The target is an AAA family ATPase from Spiroplasma, or possibly one domain of it: MDKPLATILRPTTVNDIIGQSHLINDKNGIINRILNQKFLTSLIFYGNPGTGKTTIAQALANDLKCEFGVFNGAIDKKENLEKLIKIAQNTKPYIIIIEEIQRMNRDRQDLLLQYLEHGNFILMACTTENPYFVINPALRSRCLLLELKPISNEEMLLGLKKIITNN

The starting binder is an 86-residue minibinder: QETIDEILEKIVEVLQKIGESADDKEKQEELFEELLKLVKELNKKNGNFLYDGKGTYLFAFIYQIFAMFNGISDEKAEKFFEKLFQ

Computed backbone of the complex, before any changes:
């Protein structure tokens, strides 16, 4: 087996995401509107750990047919961010997905803001914290804030029933 | 003599308990074994769907739920699915 089973089973499209009905399934939900109108805008996904923030960001980028890169604010270095920005300058549209943006210091967030203001890329930031407390206000004001919610028992049961009955 | 709906409700309850038990390895192992039993029972009542193409959707669903839980690594998830085919 050339790939781990987890890699094969990971959702790659928004339609395969379980839960988040307020964002995905509502006809006026923002993810549905982005996909239908190809409206490329910067986003902040926030929610408790394990709500699938990075997964939905990657699935959305795939459905938009946009190239993207991932930067982890807790682990990756400034050079990694600079490489992604350089790619974005030559590949438009380009999405930069930032995991743990709350772990980026002020200088890194200010750098990110400078490039975002020049239209160099589309930001999809992910955080477990309240974005009003941890993200530069100017950066936050350029993004739509999307709350991810834990999957409910009712959502789980509905998903299982659809698989068993409709397949 | 459980119905399919009753088995599905039990599966949801066990999945939620697995998510709540991240710090208790012994309890989590018991819950994985219970989940394995329930999925095998569901398979028998629903035409052995795990061994045709229909099973792939259930695997993807459960994997996505596991990915939402703290303490469930990709390796644990893969081991669970390996046991399902034993």

The site includes a largely hydrophobic target helix running from Asn153 to Ile164, an N-terminal patch around Leu5 and Leu9, and loops around Ile18, Gly50 and Ile151. Nothing here is measured: the structures are predicted, and each outcome comes from comparing the computed interfaces. Substitutions are always in the binder, and each candidate is built on and judged against the working design, the best so far.

Q: What follows from changing glutamine 16 to methionine, phenylalanine 49 to arginine and phenylalanine 59 to tyrosine? Gln16 grazes target Asn153 and Met156, Phe49 rests on Ile164, and Phe59 on Leu9.

A: The calculation strongly disfavors this candidate and cannot place it reliably. Adding charge and polarity beside hydrophobic target residues may be responsible.

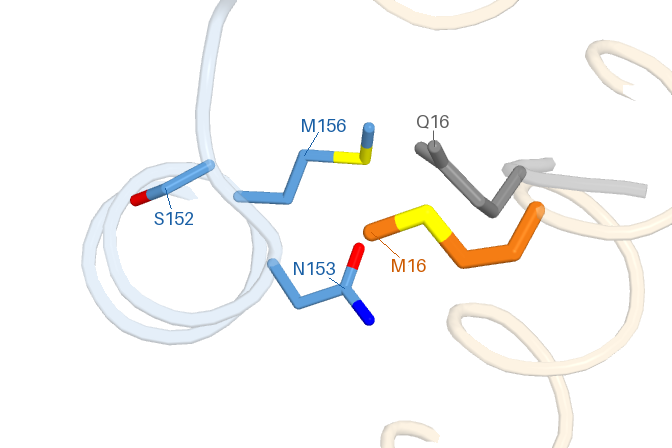
Glutamine 16 to methionine near Ser152, Asn153 and Met156, with the old side chain gray, the new one orange and target residues blue. Dashes in these pictures mark polar contacts in a single prediction; the text follows the consensus of the predictions, so the two can differ.

Q: How about leucine 15 to valine with methionine 68 to lysine? Leu15 touches target Met156, and Met68 lies against Gly50 and Ile151.

A: The pair is predicted to be very damaging, leaving no dependable binding geometry. Valine may fall short of Met156, and lysine may bring a charge into a sheltered spot.

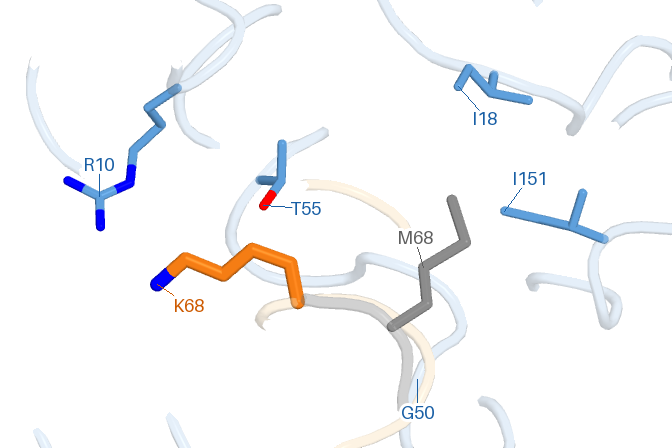
Methionine 68 to lysine, with target Arg10, Ile18, Gly50, Thr55 and Ile151.

Q: The next candidate changes alanine 60 to lysine, phenylalanine 69 to tyrosine and asparagine 70 to methionine, all in helix 3. Ala60 brushes target Leu9, Phe69 has no steady partner, and Asn70 brushes Pro49. How does it fare?

A: It is favored by the calculation and becomes the working design. Tyr69 hydrogen-bonds to target Gln20 and the Ile18 backbone while resting on Pro150 and Ile151. Lys60 lies against Leu9, and Met70 lightly meets Ile151 and Met156. The new hydroxyl plausibly anchors the ring, though the three substitutions share the credit.

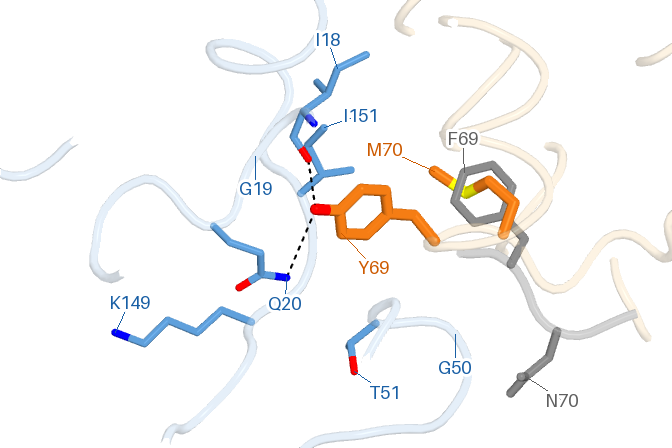
Phenylalanine 69 to tyrosine and asparagine 70 to methionine, with target Ile18, Gln20, Gly50 and Ile151.

Q: What about valine 12 to serine and tyrosine 69 to asparagine? Val12 sits against target Asn153, Met156 and Leu157, while Tyr69 links Ile18 and Gln20 to Pro150 and Ile151.

A: The calculation disfavors them. Ser12 only skims the target helix. Asn69 bonds to the backbone of Gly50 and Ile151 but loses Ile18 and Gln20, and binder Gln16 loses its bond to Ile151. The new bonds apparently do not repay the losses.

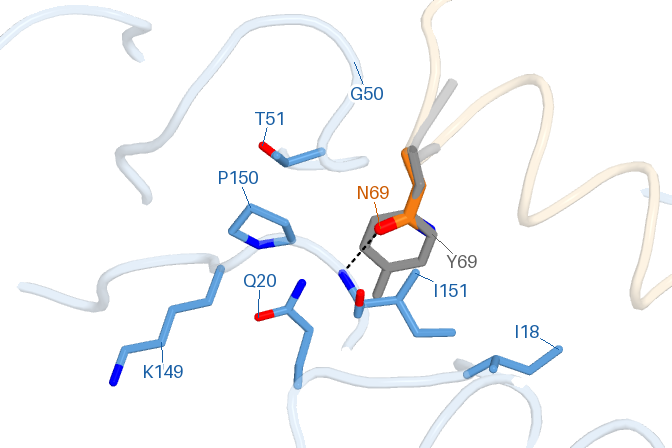
Tyrosine 69 to asparagine, with target Ile18, Gln20, Gly50 and Ile151.

Q: Suppose we change leucine 8 to alanine, tyrosine 57 to valine and aspartate 74 to glutamate? Leu8 covers target Leu160, Lys161 and Ile164, Tyr57 meets Ile163 and Asn167, and Asp74 touches Ala6.

A: Severe damage is predicted, and the binder's position becomes uncertain. Shrinking two large side chains probably leaves the target helix poorly covered.

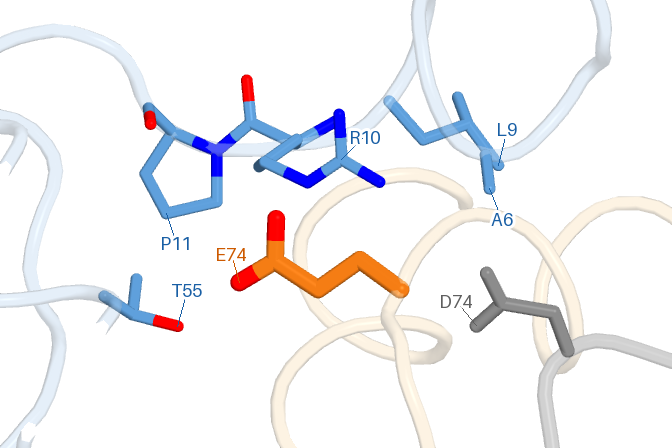
Aspartate 74 to glutamate, with target Ala6, Leu9 and Arg10.

Q: What happens with leucine 8 to methionine and phenylalanine 49 to glutamine? Both old residues touch target Ile164, and Leu8 also meets Leu160 and Lys161.

A: This pair is predicted to be advantageous and is carried into the working design. Met8 keeps Leu160 and Lys161, Gln49 just reaches Asn167, and binder Leu50 takes over at Ile164. That repacking may help, but several contacts elsewhere are lost, so the gain has no clear explanation.

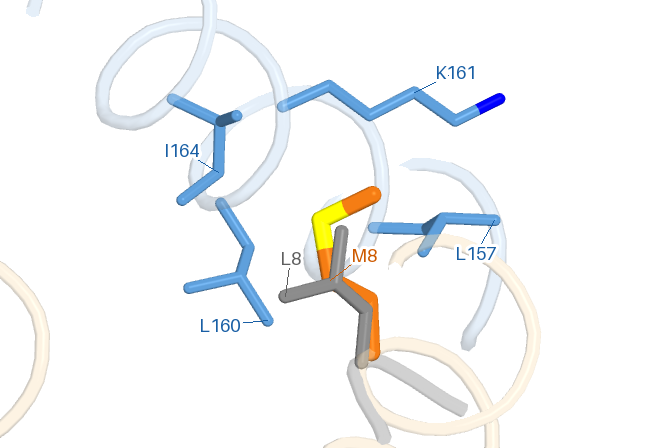
Leucine 8 to methionine, with target Leu157, Leu160, Lys161 and Ile164.

Q: Lys60 lies on target Leu9, and Asp74 now only grazes Ala6. What comes of lysine 60 to leucine with aspartate 74 to methionine?

A: The candidate is heavily disfavored, with no trustworthy placement. Both substitutions remove charges near the target's N-terminal patch, and extra hydrophobicity seems to be no replacement, though the cause is unclear.

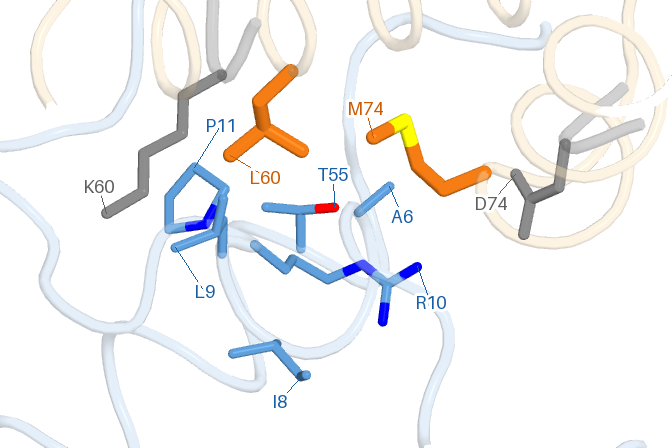
Lysine 60 to leucine and aspartate 74 to methionine, with target Ala6, Leu9 and Arg10.

Q: Consider lysine 54 to glycine, tyrosine 69 to phenylalanine and glutamate 78 to aspartate. Lys54 brushes target Asn167, Tyr69 bonds to Ile18 and Gln20, and Glu78 rests on Leu5. What is the effect?

A: A large setback is predicted. Phe69 touches Pro150 and Ile151 but cannot make the hydroxyl's bonds, and Gly54 offers little contact. Asp78 bonds to the target's Ala6 backbone and binder Asp74 forms a salt bridge with Arg10, without rescuing the candidate. The missing hydroxyl is a likely cause, though glycine may also loosen helix 3.

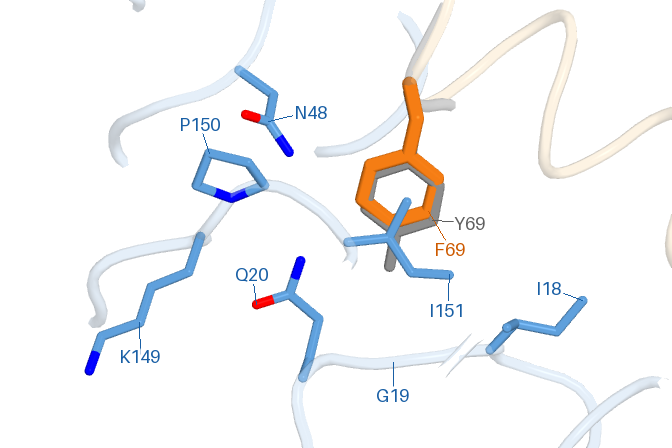
Tyrosine 69 to phenylalanine, with target Ile18, Gln20, Pro150 and Ile151.

Q: What of leucine 50 to phenylalanine, lysine 54 to tyrosine and tyrosine 57 to lysine? Leu50 touches target Ile164 and Asn167, Lys54 grazes Asn167, and Tyr57 meets Ile163.

A: These are predicted to be tolerated, with no real gain, so the working design stays. Phe50 loses steady contact, but Tyr54 spreads over Ile163, Ile164 and Asn167, and Lys57 still reaches Ile163. Coverage seems simply to pass between neighbors.

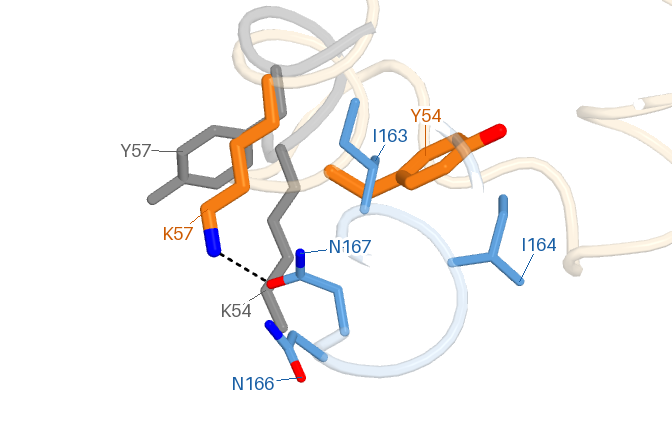
Lysine 54 to tyrosine and tyrosine 57 to lysine, with target Ile163, Ile164, Asn166 and Asn167.

Q: Glu9 lies against target Leu157, and Glu78 against Leu5. How do glutamate 9 to alanine and glutamate 78 to alanine fare together?

A: They are disfavored by the calculation. Each alanine hardly reaches its leucine, suggesting that the carbon stems of the glutamates provide useful packing.

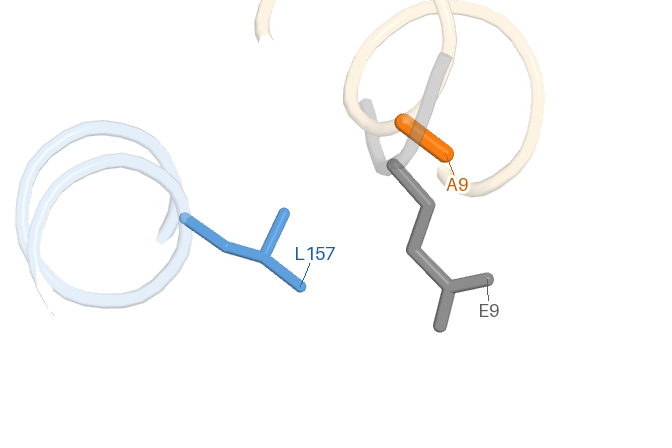
Glutamate 9 to alanine beside target Leu157.

Q: And glutamate 9 to phenylalanine, tyrosine 69 to glutamate and phenylalanine 81 to isoleucine? Glu9 touches target Leu157, Tyr69 bonds to Ile18 and Gln20, and Phe81 spans Leu5 and Leu9.

A: The combination is predicted to be damaging. Phe9 keeps Leu157, but Ile81 loses Leu9. Like asparagine before it, Glu69 trades Ile18 and Gln20 for backbone bonds with Gly50 and Ile151. Binder Gln16 and Ala67 also lose hydrogen bonds, so the cost may be spread widely.

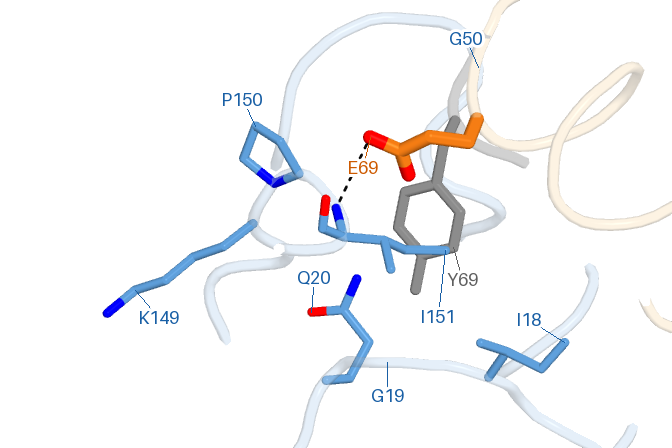
Tyrosine 69 to glutamate, with target Ile18, Gln20, Gly50 and Ile151.

Q: What results from leucine 42 to glutamate, leucine 50 to phenylalanine and phenylalanine 61 to leucine? Both leucines touch target Ile164, while Phe61 nestles among Ile18, Met156, Gly159, Leu160 and Ile163.

A: The calculation strongly disfavors this candidate and finds no settled complex. Phe50 appeared in a tolerated candidate, so suspicion falls more on the charge at 42 and an underfilled pocket at 61.

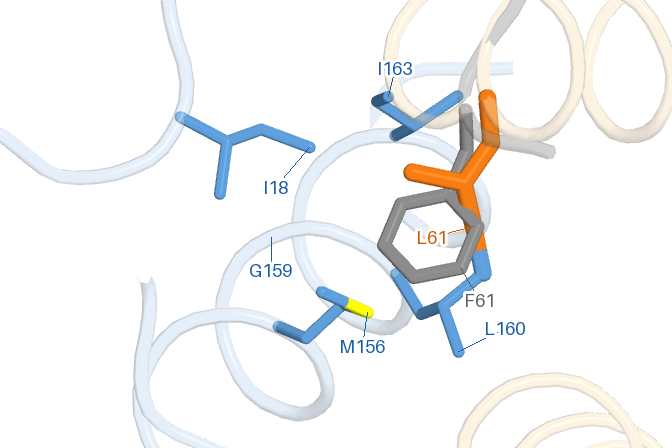
Phenylalanine 61 to leucine, with target Ile18, Met156, Gly159, Leu160 and Ile163.

Q: Met8 rests on target Leu160 and Lys161. Gln64 fits against Pro11, Ile17 and Ile18 and bonds to the backbone of Asp16 and Ile18. What do methionine 8 to aspartate and glutamine 64 to tyrosine do?

A: They are predicted to be highly damaging, and no reliable arrangement emerges. Aspartate is a poor partner for Leu160, and a bulky ring probably cannot reproduce the amide's bonds.

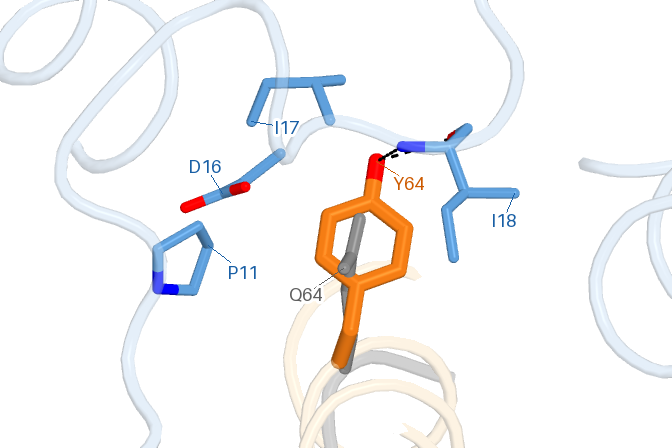
Glutamine 64 to tyrosine, with target Pro11, Asp16, Ile17 and Ile18.

Q: Take leucine 42 to tyrosine, glutamine 64 to asparagine and aspartate 74 to glutamate. Leu42 touches target Ile164, Gln64 holds the Asp16 and Ile18 backbone, and Asp74 skims Ala6. What is the outcome?

A: The set is sharply disfavored, with the binder's placement in doubt. Asparagine keeps the amide but may be too short, and Tyr42 may crowd its neighbors. Glu74, also present in an earlier large setback, cannot be cleared.

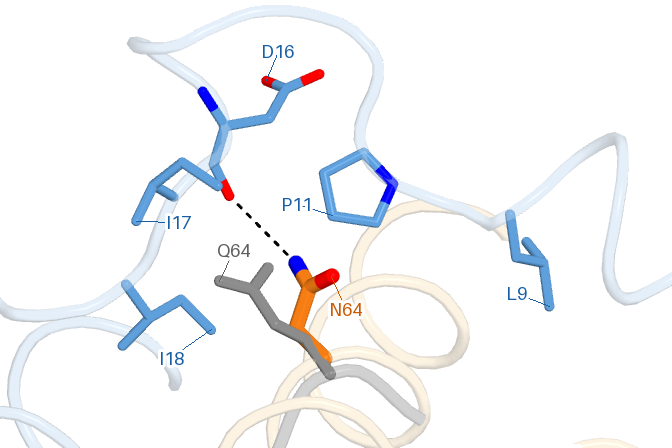
Glutamine 64 to asparagine, with target Pro11, Asp16 and Ile18.

Q: How does the design respond to methionine 8 to tryptophan, glutamine 64 to methionine and methionine 70 to phenylalanine? Met8 meets target Leu160 and Lys161, Gln64 bonds to the loop backbone, and Met70 brushes Ile151 and Met156.

A: Heavy damage is predicted, again without a credible docking position. Methionine approximates glutamine's length but lacks its hydrogen-bonding amide, and the two new aromatic side chains may be too bulky.

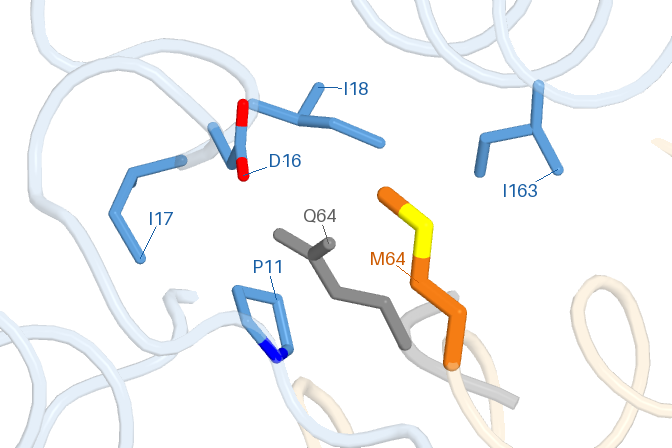
Glutamine 64 to methionine, with target Pro11, Asp16, Ile17 and Ile18.

The best design overall carries leucine 8 to methionine, phenylalanine 49 to glutamine, alanine 60 to lysine, phenylalanine 69 to tyrosine and asparagine 70 to methionine. The calculation favors it greatly over the start and models its interface with confidence.

Its sequence is: QETIDEIMEKIVEVLQKIGESADDKEKQEELFEELLKLVKELNKKNGNQLYDGKGTYLFKFIYQIFAMYMGISDEKAEKFFEKLFQ

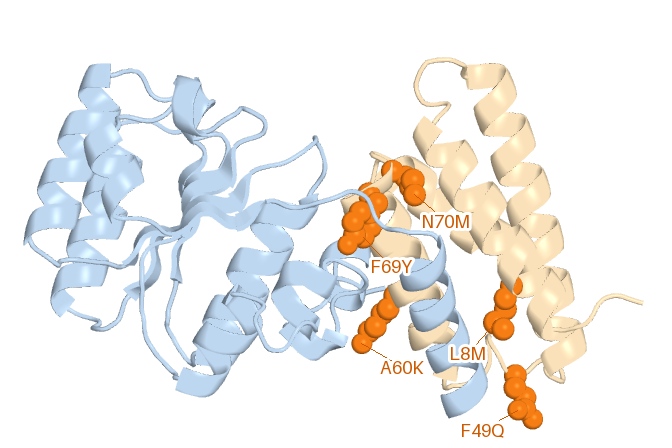
The final complex, with the target pale blue, the binder pale orange and side chains that differ from the start as orange spheres.

Since substitutions were always tested in groups, lessons about single positions are inferences. The predictions favor hydrophobic cover for the target helix from Met156 to Ile164: a medium-sized side chain such as methionine at binder position 8, valine at 12, leucine at 15 and 42, and phenylalanine at 61. Positions 50, 54 and 57 appear more flexible, provided that Ile163 and Ile164 stay covered. Target Leu5 and Leu9 are served by binder Phe59 and Phe81 and by the long stems of Lys60 and Glu78, while binder Glu9 covers Leu157.

At the target loop from Asp16 to Gln20, the predictions favor hydrogen-bonding groups with the proper reach: glutamine at binder position 64 and tyrosine at 69. Every candidate that replaces either is disfavored. They also argue against shortening side chains that cover hydrophobic target residues, placing charges at 8, 42 or 68, and giving up those polar anchors for bulk or hydrophobicity.